How can a small helical protein cover an exposed hydrophobic patch while also accommodating the polar and charged side chains around it? That is the problem posed by this helical site on a SigE family RNA polymerase sigma factor from Nakamurella.

Target sequence: MEFEVFVQREIAGLTRFAGVLTGDRQLAHDVLADALIAAHARWSRIATLDHPLAYVRRMVTTTFLADRRKVTRRRTDPTDDPTMLDQAVPDPSETVQRRDETSRLLALLPDRQRAALVLRYYLDLPDPAIADVLGCAPATVRSHISQALAALRAGSERRLS

The starting design is a 69-residue minibinder that lays two helices against the site: SEKERLEKKAEDLKEDIQENKEFLKYIEKKAEEAGDSSGSYGLLIKILKLYIKDVKKDLKETMEEIEKL

Predicted starting complex, target first:
Amino acid sequence: MEFEVFVQREIAGLTRFAGVLTGDRQLAHDVLADALIAAHARWSRIATLDHPLAYVRRMVTTTFLADRRKVTRRRTDPTDDPTMLDQAVPDPSETVQRRDETSRLLALLPDRQRAALVLRYYLDLPDPAIADVLGCAPATVRSHISQALAALRAGSERRLS
Amino acid sequence: SEKERLEKKAEDLKEDIQENKEFLKYIEKKAEEAGDSSGSYGLLIKILKLYIKDVKKDLKETMEEIEKL
């Protein structure tokens, strides 16, 4: 299967996956672009795998987690850049956040908790597979998912009540 | 109902178009700023444009089906 055909087939799902995984649309674009460029460079090998889509999703996830490590290490101060706040909040009347009470709740989770939850419920992966993607023990995956679900339940109850 | 199903499909297609237009603009901007010596940005731009065109066609057909109900 040619790379162009693969991307045409899968881009809708990959875009949604990157969005829910990263919790930030611009970061999702960065991560997805980098992952697709890396996948293109290796496509002759990836195309021979039993599950090329699963491999590309892993690339998106590991790219995201590696990028978050770099951002964390480069910041010596917490997020106090007033330029980022000014740029990150465009005119609210023109920025329509329509879907996504669920997406907003997900964006509030720590990165690894959100990744574990997305891999479990968006991709239906079992704990050992999630552990392999995240580079942690399966017990850690269960802890991440339990904490993520508790946080979502608490956030949902406040909004409904 | 079938009308409600088709209306949901049309809404999903509109969101898909919008999301991928934003990704396309992002890729176009990166290609201008960073250059595209490997051709990877150019390839992604071509693929995204074809994809968006296909989804717009699907949306048009879906809207025509809704109108017939």
């Amino acid at each position: 299967m040619e790379f162009e055909v693969f991307v045409q087939r899968e881009i809708a799902g990959l875009t949604r996956f990157a969005g829910v995984l990263t919790g930030d649309r611009q970061l999702a674009h960065d991560v997805l672009a980098d992952a697709l460029i890396a996948a293109h460079a290796r496509w002759s090998r990836i195309a021979t795998l039993d599950h090329p889509l699963a491999y590309v999703r892993r690339m998106v996830t590991t790219t995201f987690l590696a990028d978050r490590r770099k951002v964390t290490r480069r910041r010596t101060d917490p997020t106090d850049d007033p330029t980022m706040l000014d740029q990150a909040v465009p005119d609210p009347s023109e920025t329509v956040q329509r879907r996504d009470e669920t997406s907003r709740l997900l964006a509030l989770l720590p990165d690894r908790q959100r990744a574990a939850l997305v891999l479990r419920y968006y991709l239906d992966l079992p704990d050992p597979a999630i552990a392999d993607v995240l580079g942690c023990a399966p017990a850690t995956v269960r802890s991440h998912i339990s904490q993520a679900l508790a946080a979502l339940r608490a956030g949902s109850e406040r909004r409904l009540s | 109902s079938e009308k409600e199903r088709l209306e949901k499909k049309a809404e999903d297609l509109k969101e898909d178009i919008q999301e991928n237009k934003e990704f396309l603009k992002y890729i176009e901007k990166k290609a201008e700023e960073a250059g595209d010596s490997s051709g990877s940005y150019g390839l992604l731009i071509k693929i995204l444009k074809l994809y968006i065109k296909d989804v717009k066609k699907d949306l048009k057909e879906t809207m025509e089906e809704i109108e017939k109900l």

All structures and binding effects described here are computed, and none has been measured. Each mutant is made from the running best, initially the starting design, and compared with it. Changes are always in the binder.

## Mutant 1: S37M

Problem. Binder S37 sits in a loop and has no lasting contact with the target. What does methionine do here?

Solution. The change is predicted to be neutral and is not kept. The mutant cannot be placed reliably on the target, so no contacts explain the result.

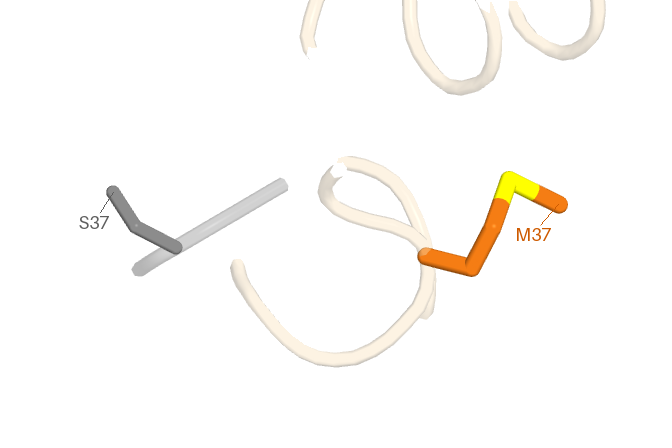
S37M, overlaid on the earlier pose, with the old side chain gray and the new one orange; target residues, blue in other close-ups, are too distant to appear. Only one of the repeated predictions is pictured each time, with dashes for its possible hydrogen bonds; the description keeps to bonds found in a majority of the models.

## Mutant 2: F23L

Problem. F23, on binder helix 1, rests against target I11, H29, L32, A33 and L36. How does leucine compare?

Solution. Predicted affinity is lower, and F23 stays. No dependable pose emerges. With these binder neighbours, the smaller leucine may fill the hydrophobic hollow less well.

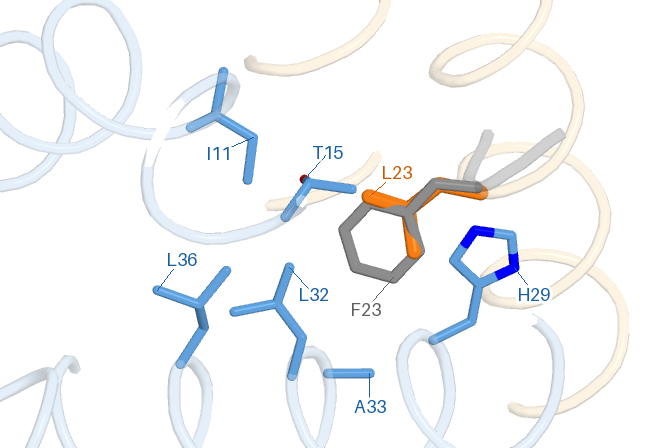
F23L with target I11, T15, H29, L32, A33 and L36.

## Mutant 3: F23W

Problem. What if binder F23, lodged between target I11 and the stretch from H29 to L36, becomes tryptophan?

Solution. This mutant comes out behind in the prediction and is dropped. Its placement is uncertain, but the double ring may be too bulky for the hollow.

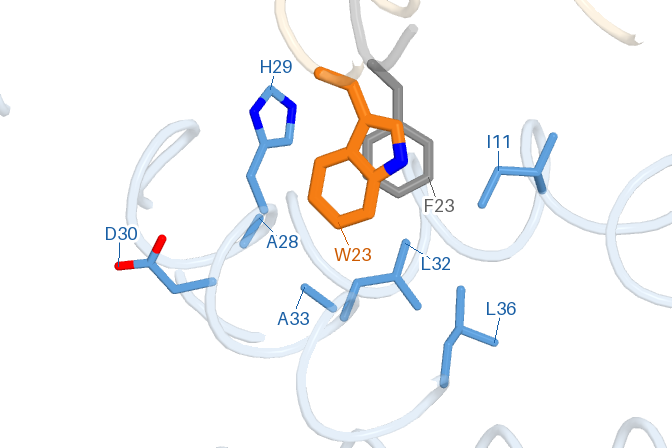
F23W among target I11, H29, L32, A33 and L36.

## Mutant 4: E19A and Y26V

Problem. On binder helix 1, E19 touches target T15, forms a salt bridge with R25 and hydrogen-bonds to H29. Binder Y26 covers target H29, D30 and A33, with a hydrogen bond to D30. What happens when they become alanine and valine?

Solution. Predicted affinity is much higher, and this becomes the running best. A19 only grazes target H29, while V26 lies against H29 and D30. Binder K30 now reaches target D30 and A33 and forms a salt bridge with D34. Smaller side chains may let the helix settle with its lysine beside these acids, although neither change can be credited alone.

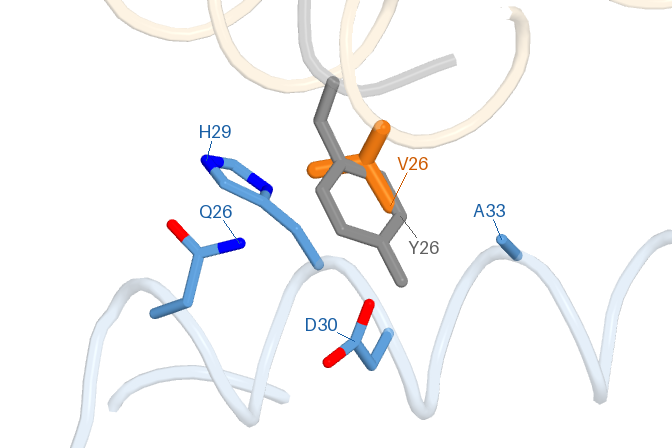
Y26V with target Q26, H29, D30 and A33.

## Mutant 5: L48H

Problem. L48, on binder helix 2, touches target I11. What is the effect of histidine?

Solution. The change is predicted to be strongly deleterious, so L48 remains. There is no trustworthy pose to inspect. A polar ring probably fits poorly in these hydrophobic surroundings and could also disturb the binder's own packing.

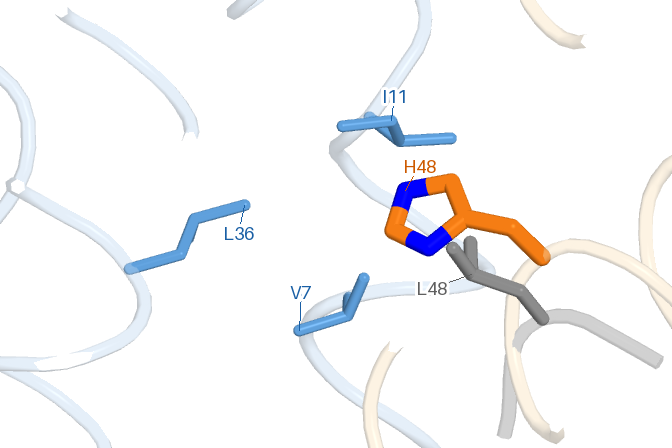
L48H with target V7, I11 and L36.

## Mutant 6: F23I and L44A

Problem. Binder F23 meets target I11, H29, L32, A33 and L36, while L44 on binder helix 2 meets target F3, L36 and I37. How do isoleucine at 23 and alanine at 44 fare?

Solution. The pair comes out far behind in the prediction and is discarded. No clear binding mode is found. Alanine removes much hydrophobic surface and isoleucine branches close to the backbone, so either or both could be responsible.

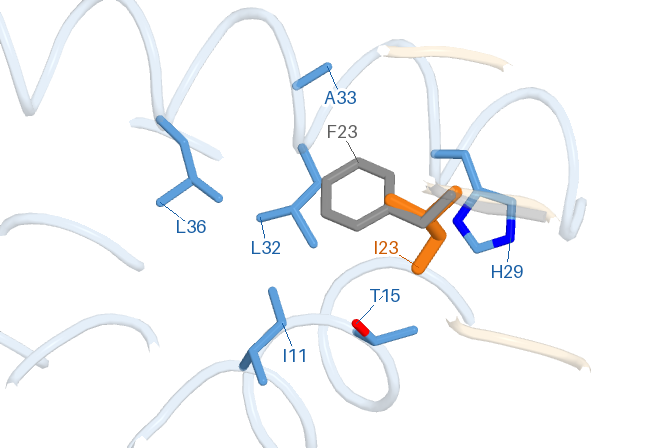
F23I, overlaid on the earlier pose, with target I11, T15, H29, L32, A33 and L36.

## Mutant 7: S40N

Problem. S40, on binder helix 2, touches target I37 and hydrogen-bonds to target H40. What follows from asparagine, another polar residue?

Solution. Predicted affinity is much lower, and serine stays. The new contacts cannot be assigned with confidence. The space may be too tight for an amide, or the hydrogen bond may need serine's short reach.

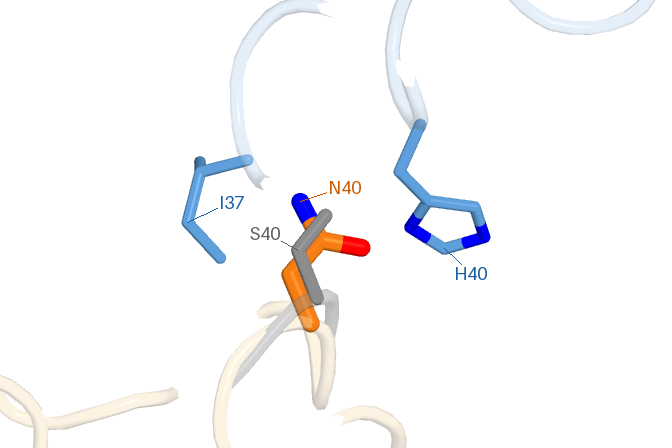
S40N beside target I37 and H40.

## Mutant 8: Y51F

Problem. Y51, on binder helix 2, leans on target I11. What happens when phenylalanine takes its place, removing the hydroxyl?

Solution. The change is predicted to be deleterious and is not adopted. F51 contacts target Q8, I11 and A12. Binder D16 gains a salt bridge to target R16, and binder E22 and I27 meet target H29 and A33, respectively. These gains do not explain the result; perhaps the hydroxyl suits this partly polar edge.

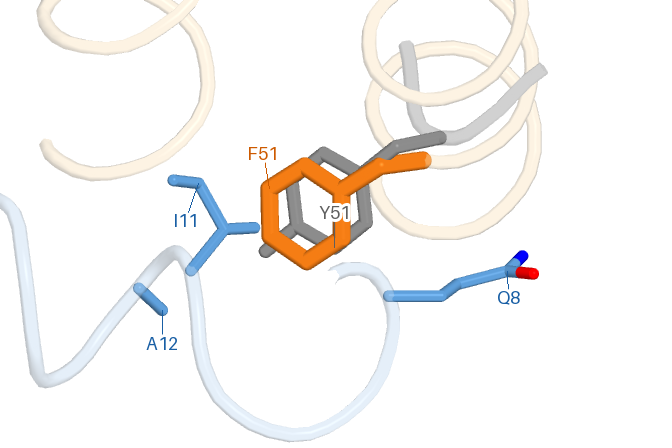
Y51F with target Q8, I11 and A12.

## Mutant 9: F23L

Problem. Binder F23 still touches target I11, H29, L32, A33 and L36, but is now flanked on its helix by A19 and V26. How does leucine fare in this setting?

Solution. It comes out ahead in the prediction and joins the running best. L23 keeps these contacts except for L36. Binder E22 now rests on target H29 and hydrogen-bonds to it, and binder I27 meets target A33. The same change lowers predicted affinity in the starting design, so its effect depends on position 19, position 26 or both. With smaller neighbours, leucine may let the whole helix sit closer.

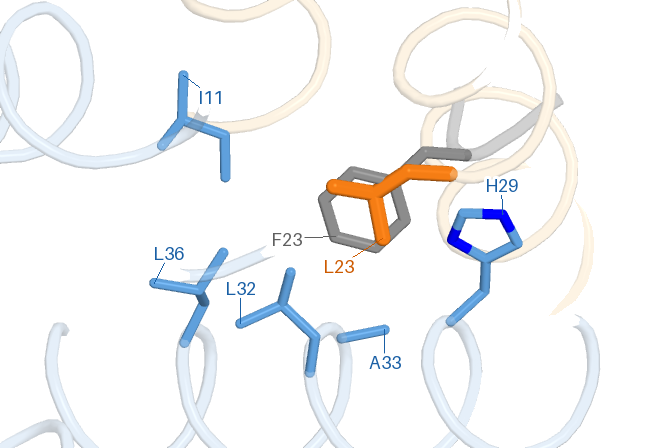
F23L with target I11, H29, L32, A33 and L36.

## Mutant 10: D12Q

Problem. D12, on binder helix 1, makes no persistent target contact. What does swapping its charge for glutamine's amide do?

Solution. Predicted affinity is about the same, and D12 is retained. Q12 likewise finds no steady partner, consistent with a position outside the interface. Binder I47 loses contact with target Q8 at no evident cost.

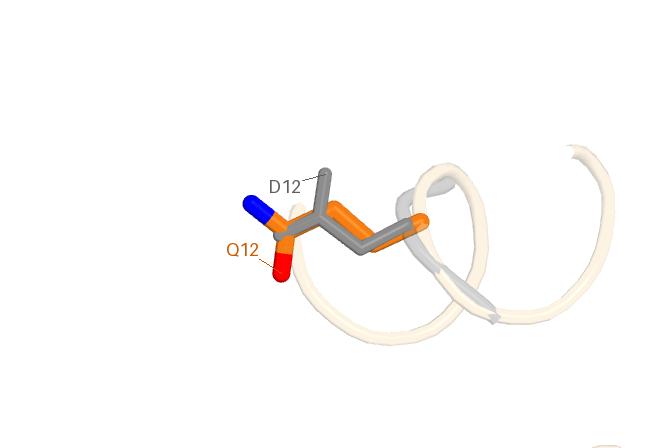
D12Q, with no target residue near enough to draw.

## Mutant 11: A19S and L23K

Problem. Binder A19 brushes target T15, R25 and H29, while binder L23 nestles among target I11, H29, L32 and A33. What do serine at 19 and lysine at 23 bring?

Solution. Together they are predicted to be strongly deleterious, and neither is kept. The pose is unresolved. Burying lysine's charge in a hydrophobic hollow is the likelier cause, although serine's share cannot be separated.

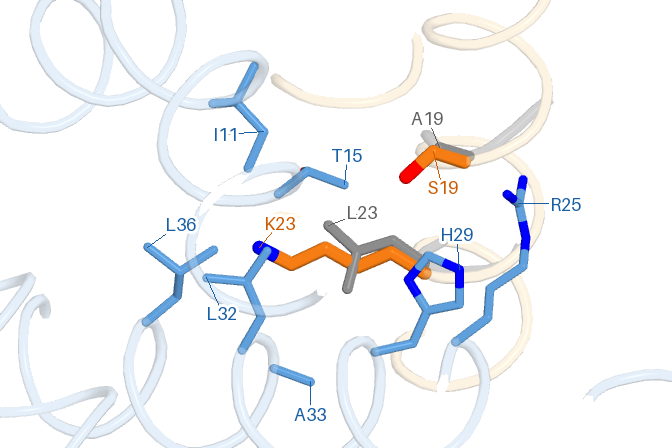
L23K and A19S, overlaid on the earlier pose, with target I11, T15, R25, H29, L32, A33 and L36.

## Mutant 12: E22L and L44F

Problem. Binder E22 forms a salt bridge with target R25 and both touches and hydrogen-bonds to H29. Binder L44 lies against target F3, L36 and I37. What results from leucine at 22 and phenylalanine at 44?

Solution. Predicted affinity is far lower, leaving the running best unchanged. The mutant has no reliable placement. Leucine cannot supply glutamate's polar interactions, and a rigid ring may crowd position 44; either could account for the loss.

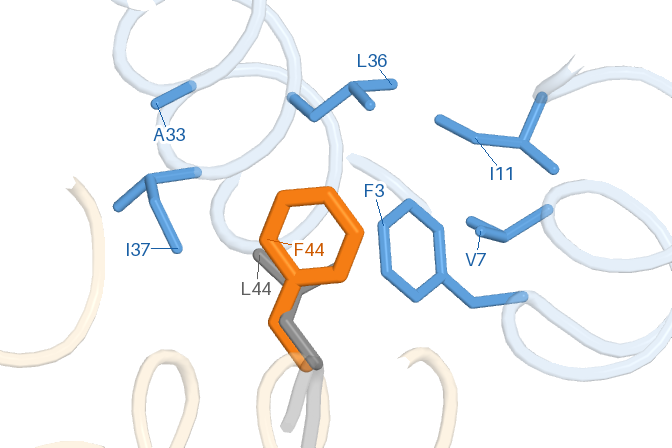
L44F with target F3, V7, I11, A33, L36 and I37.

## Mutant 13: S40I

Problem. Binder S40 sits against target I37 and H40, hydrogen-bonding to the histidine. How does hydrophobic isoleucine compare?

Solution. The mutant comes out far behind in the prediction and is set aside. I40 touches the same residues without the hydrogen bond. Binder L43 trades target H40 for F3, while binder L44 and I47 lose target I37 and Q8, respectively. Taken with S40N, this suggests that extra bulk here, polar or not, displaces helix 2.

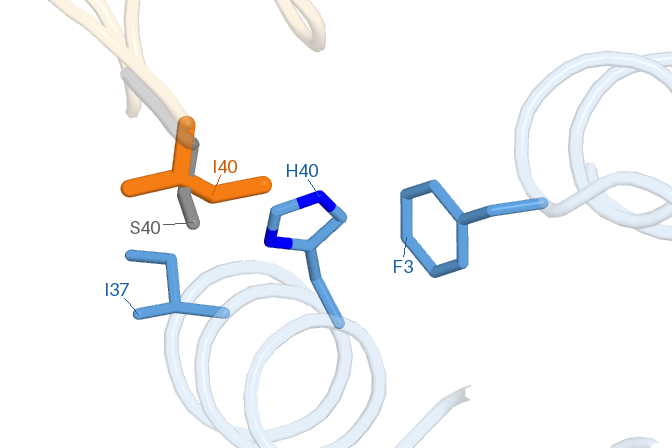
S40I with target F3, I37 and H40, the old binder overlaid on the new pose.

## Mutant 14: Y51N

Problem. Binder Y51 now spans target Q8 and I11. What is the effect of asparagine?

Solution. The change is predicted to be highly deleterious, so tyrosine stays. N51 reaches Q8 but not I11, and binder I47 and L48 lose target Q8 and I11, respectively. Since phenylalanine also falls short, the position seems to favor both the ring and its polar tip.

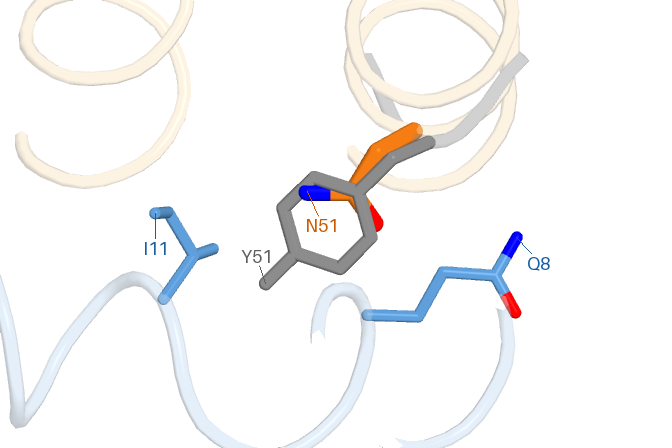
Y51N with target Q8 and I11, the old binder overlaid on the new pose.

## Mutant 15: N20H

Problem. N20, on binder helix 1, makes only glancing contact with target I11 and T15. What does histidine do there?

Solution. The change is predicted to be beneficial and enters the running best. H20 rests against both residues and hydrogen-bonds to T15. Binder L43 gains target F3, while binder L48 and Y51 lose target I11 and Q8, respectively. Histidine plausibly suits this boundary by offering a flat face to isoleucine and a polar nitrogen to threonine.

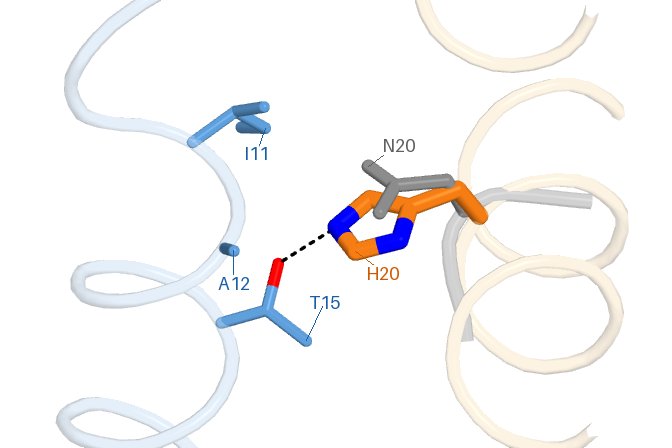
N20H with target I11, A12 and T15.

## Mutant 16: H20Y and L50P

Problem. Binder H20 contacts target I11 and T15, with a hydrogen bond to T15, while L50 on binder helix 2 skims target Q8. How do tyrosine at 20 and proline at 50 fare?

Solution. Predicted affinity is much lower, and both are dropped. Y20 meets target A12 instead, and P50 has no stable target contact. Binder I47 loses its packing and backbone hydrogen bond with target Q8, although binder D16 gains a salt bridge to target R16. Proline may distort helix 2, and tyrosine may be too long for histidine's niche; their effects are not isolated.

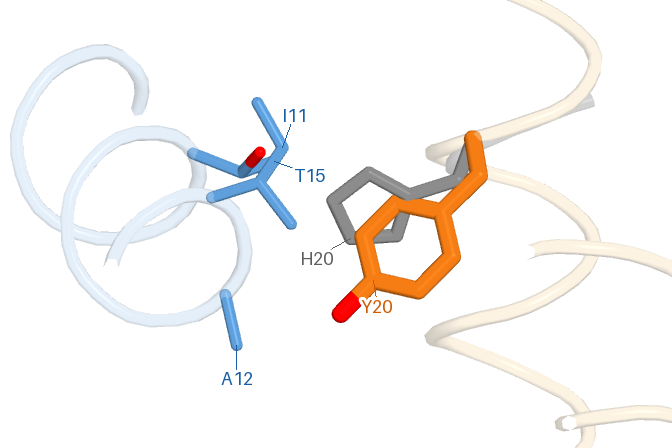
H20Y with target I11, A12 and T15.

## Mutant 17: Y41H

Problem. Y41, on binder helix 2, lies against target I37. What happens with histidine?

Solution. The mutant comes out level in the prediction, and Y41 stays. H41 also touches I37, suggesting that either ring can provide this contact.

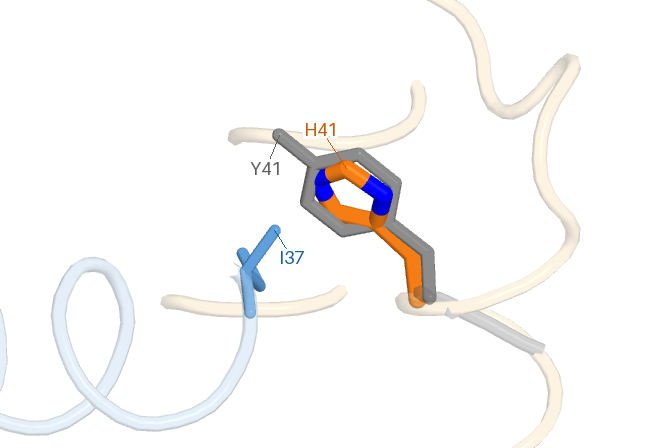
Y41H beside target I37.

## What this target wants

The overall best is mutant 15, which carries E19A, N20H, F23L and Y26V. Its predicted affinity is much higher than that of the starting design, and its interface is modelled with confidence.

Final sequence: SEKERLEKKAEDLKEDIQAHKELLKVIEKKAEEAGDSSGSYGLLIKILKLYIKDVKKDLKETMEEIEKL

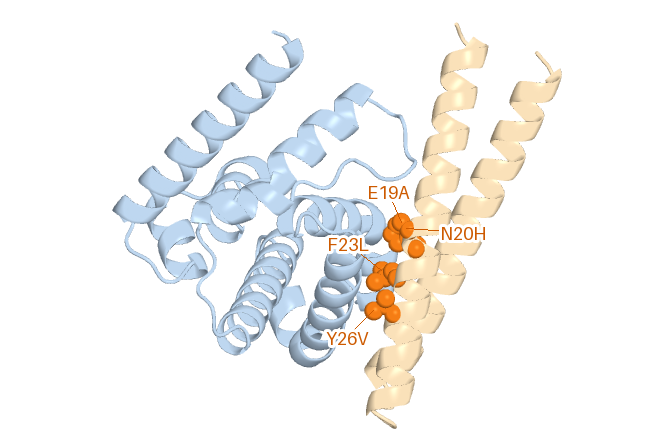
The final complex, with the target pale blue, the binder pale orange and side chains that differ from the start as orange spheres.

The predictions favor a hydrophobic centre of moderately sized side chains. Binder L23 and I27 together cover target I11, H29 and A33, while binder L43, L44 and I47 cover the surface around target F3, V7, L36 and I37. Leucine is preferred to phenylalanine at 23 only alongside the small A19 and V26.

Around that centre, the predictions favor matched polar groups. Binder E22 pairs with target R25 and H29, binder K30 with target D30 and D34, and binder H20 with target T15. Binder position 40 does best with a small serine that hydrogen-bonds to target H40, and position 51 with tyrosine against target I11. Position 41 accepts tyrosine or histidine.

The predictions argue against extra bulk at binder position 40, histidine at 48, removing the ring or hydroxyl at 51 and, at least in the starting design, tryptophan at 23. Less directly, because the evidence comes from paired changes, they also discourage a charge at 23, resizing L44, removing the acid at 22 and putting proline within helix 2.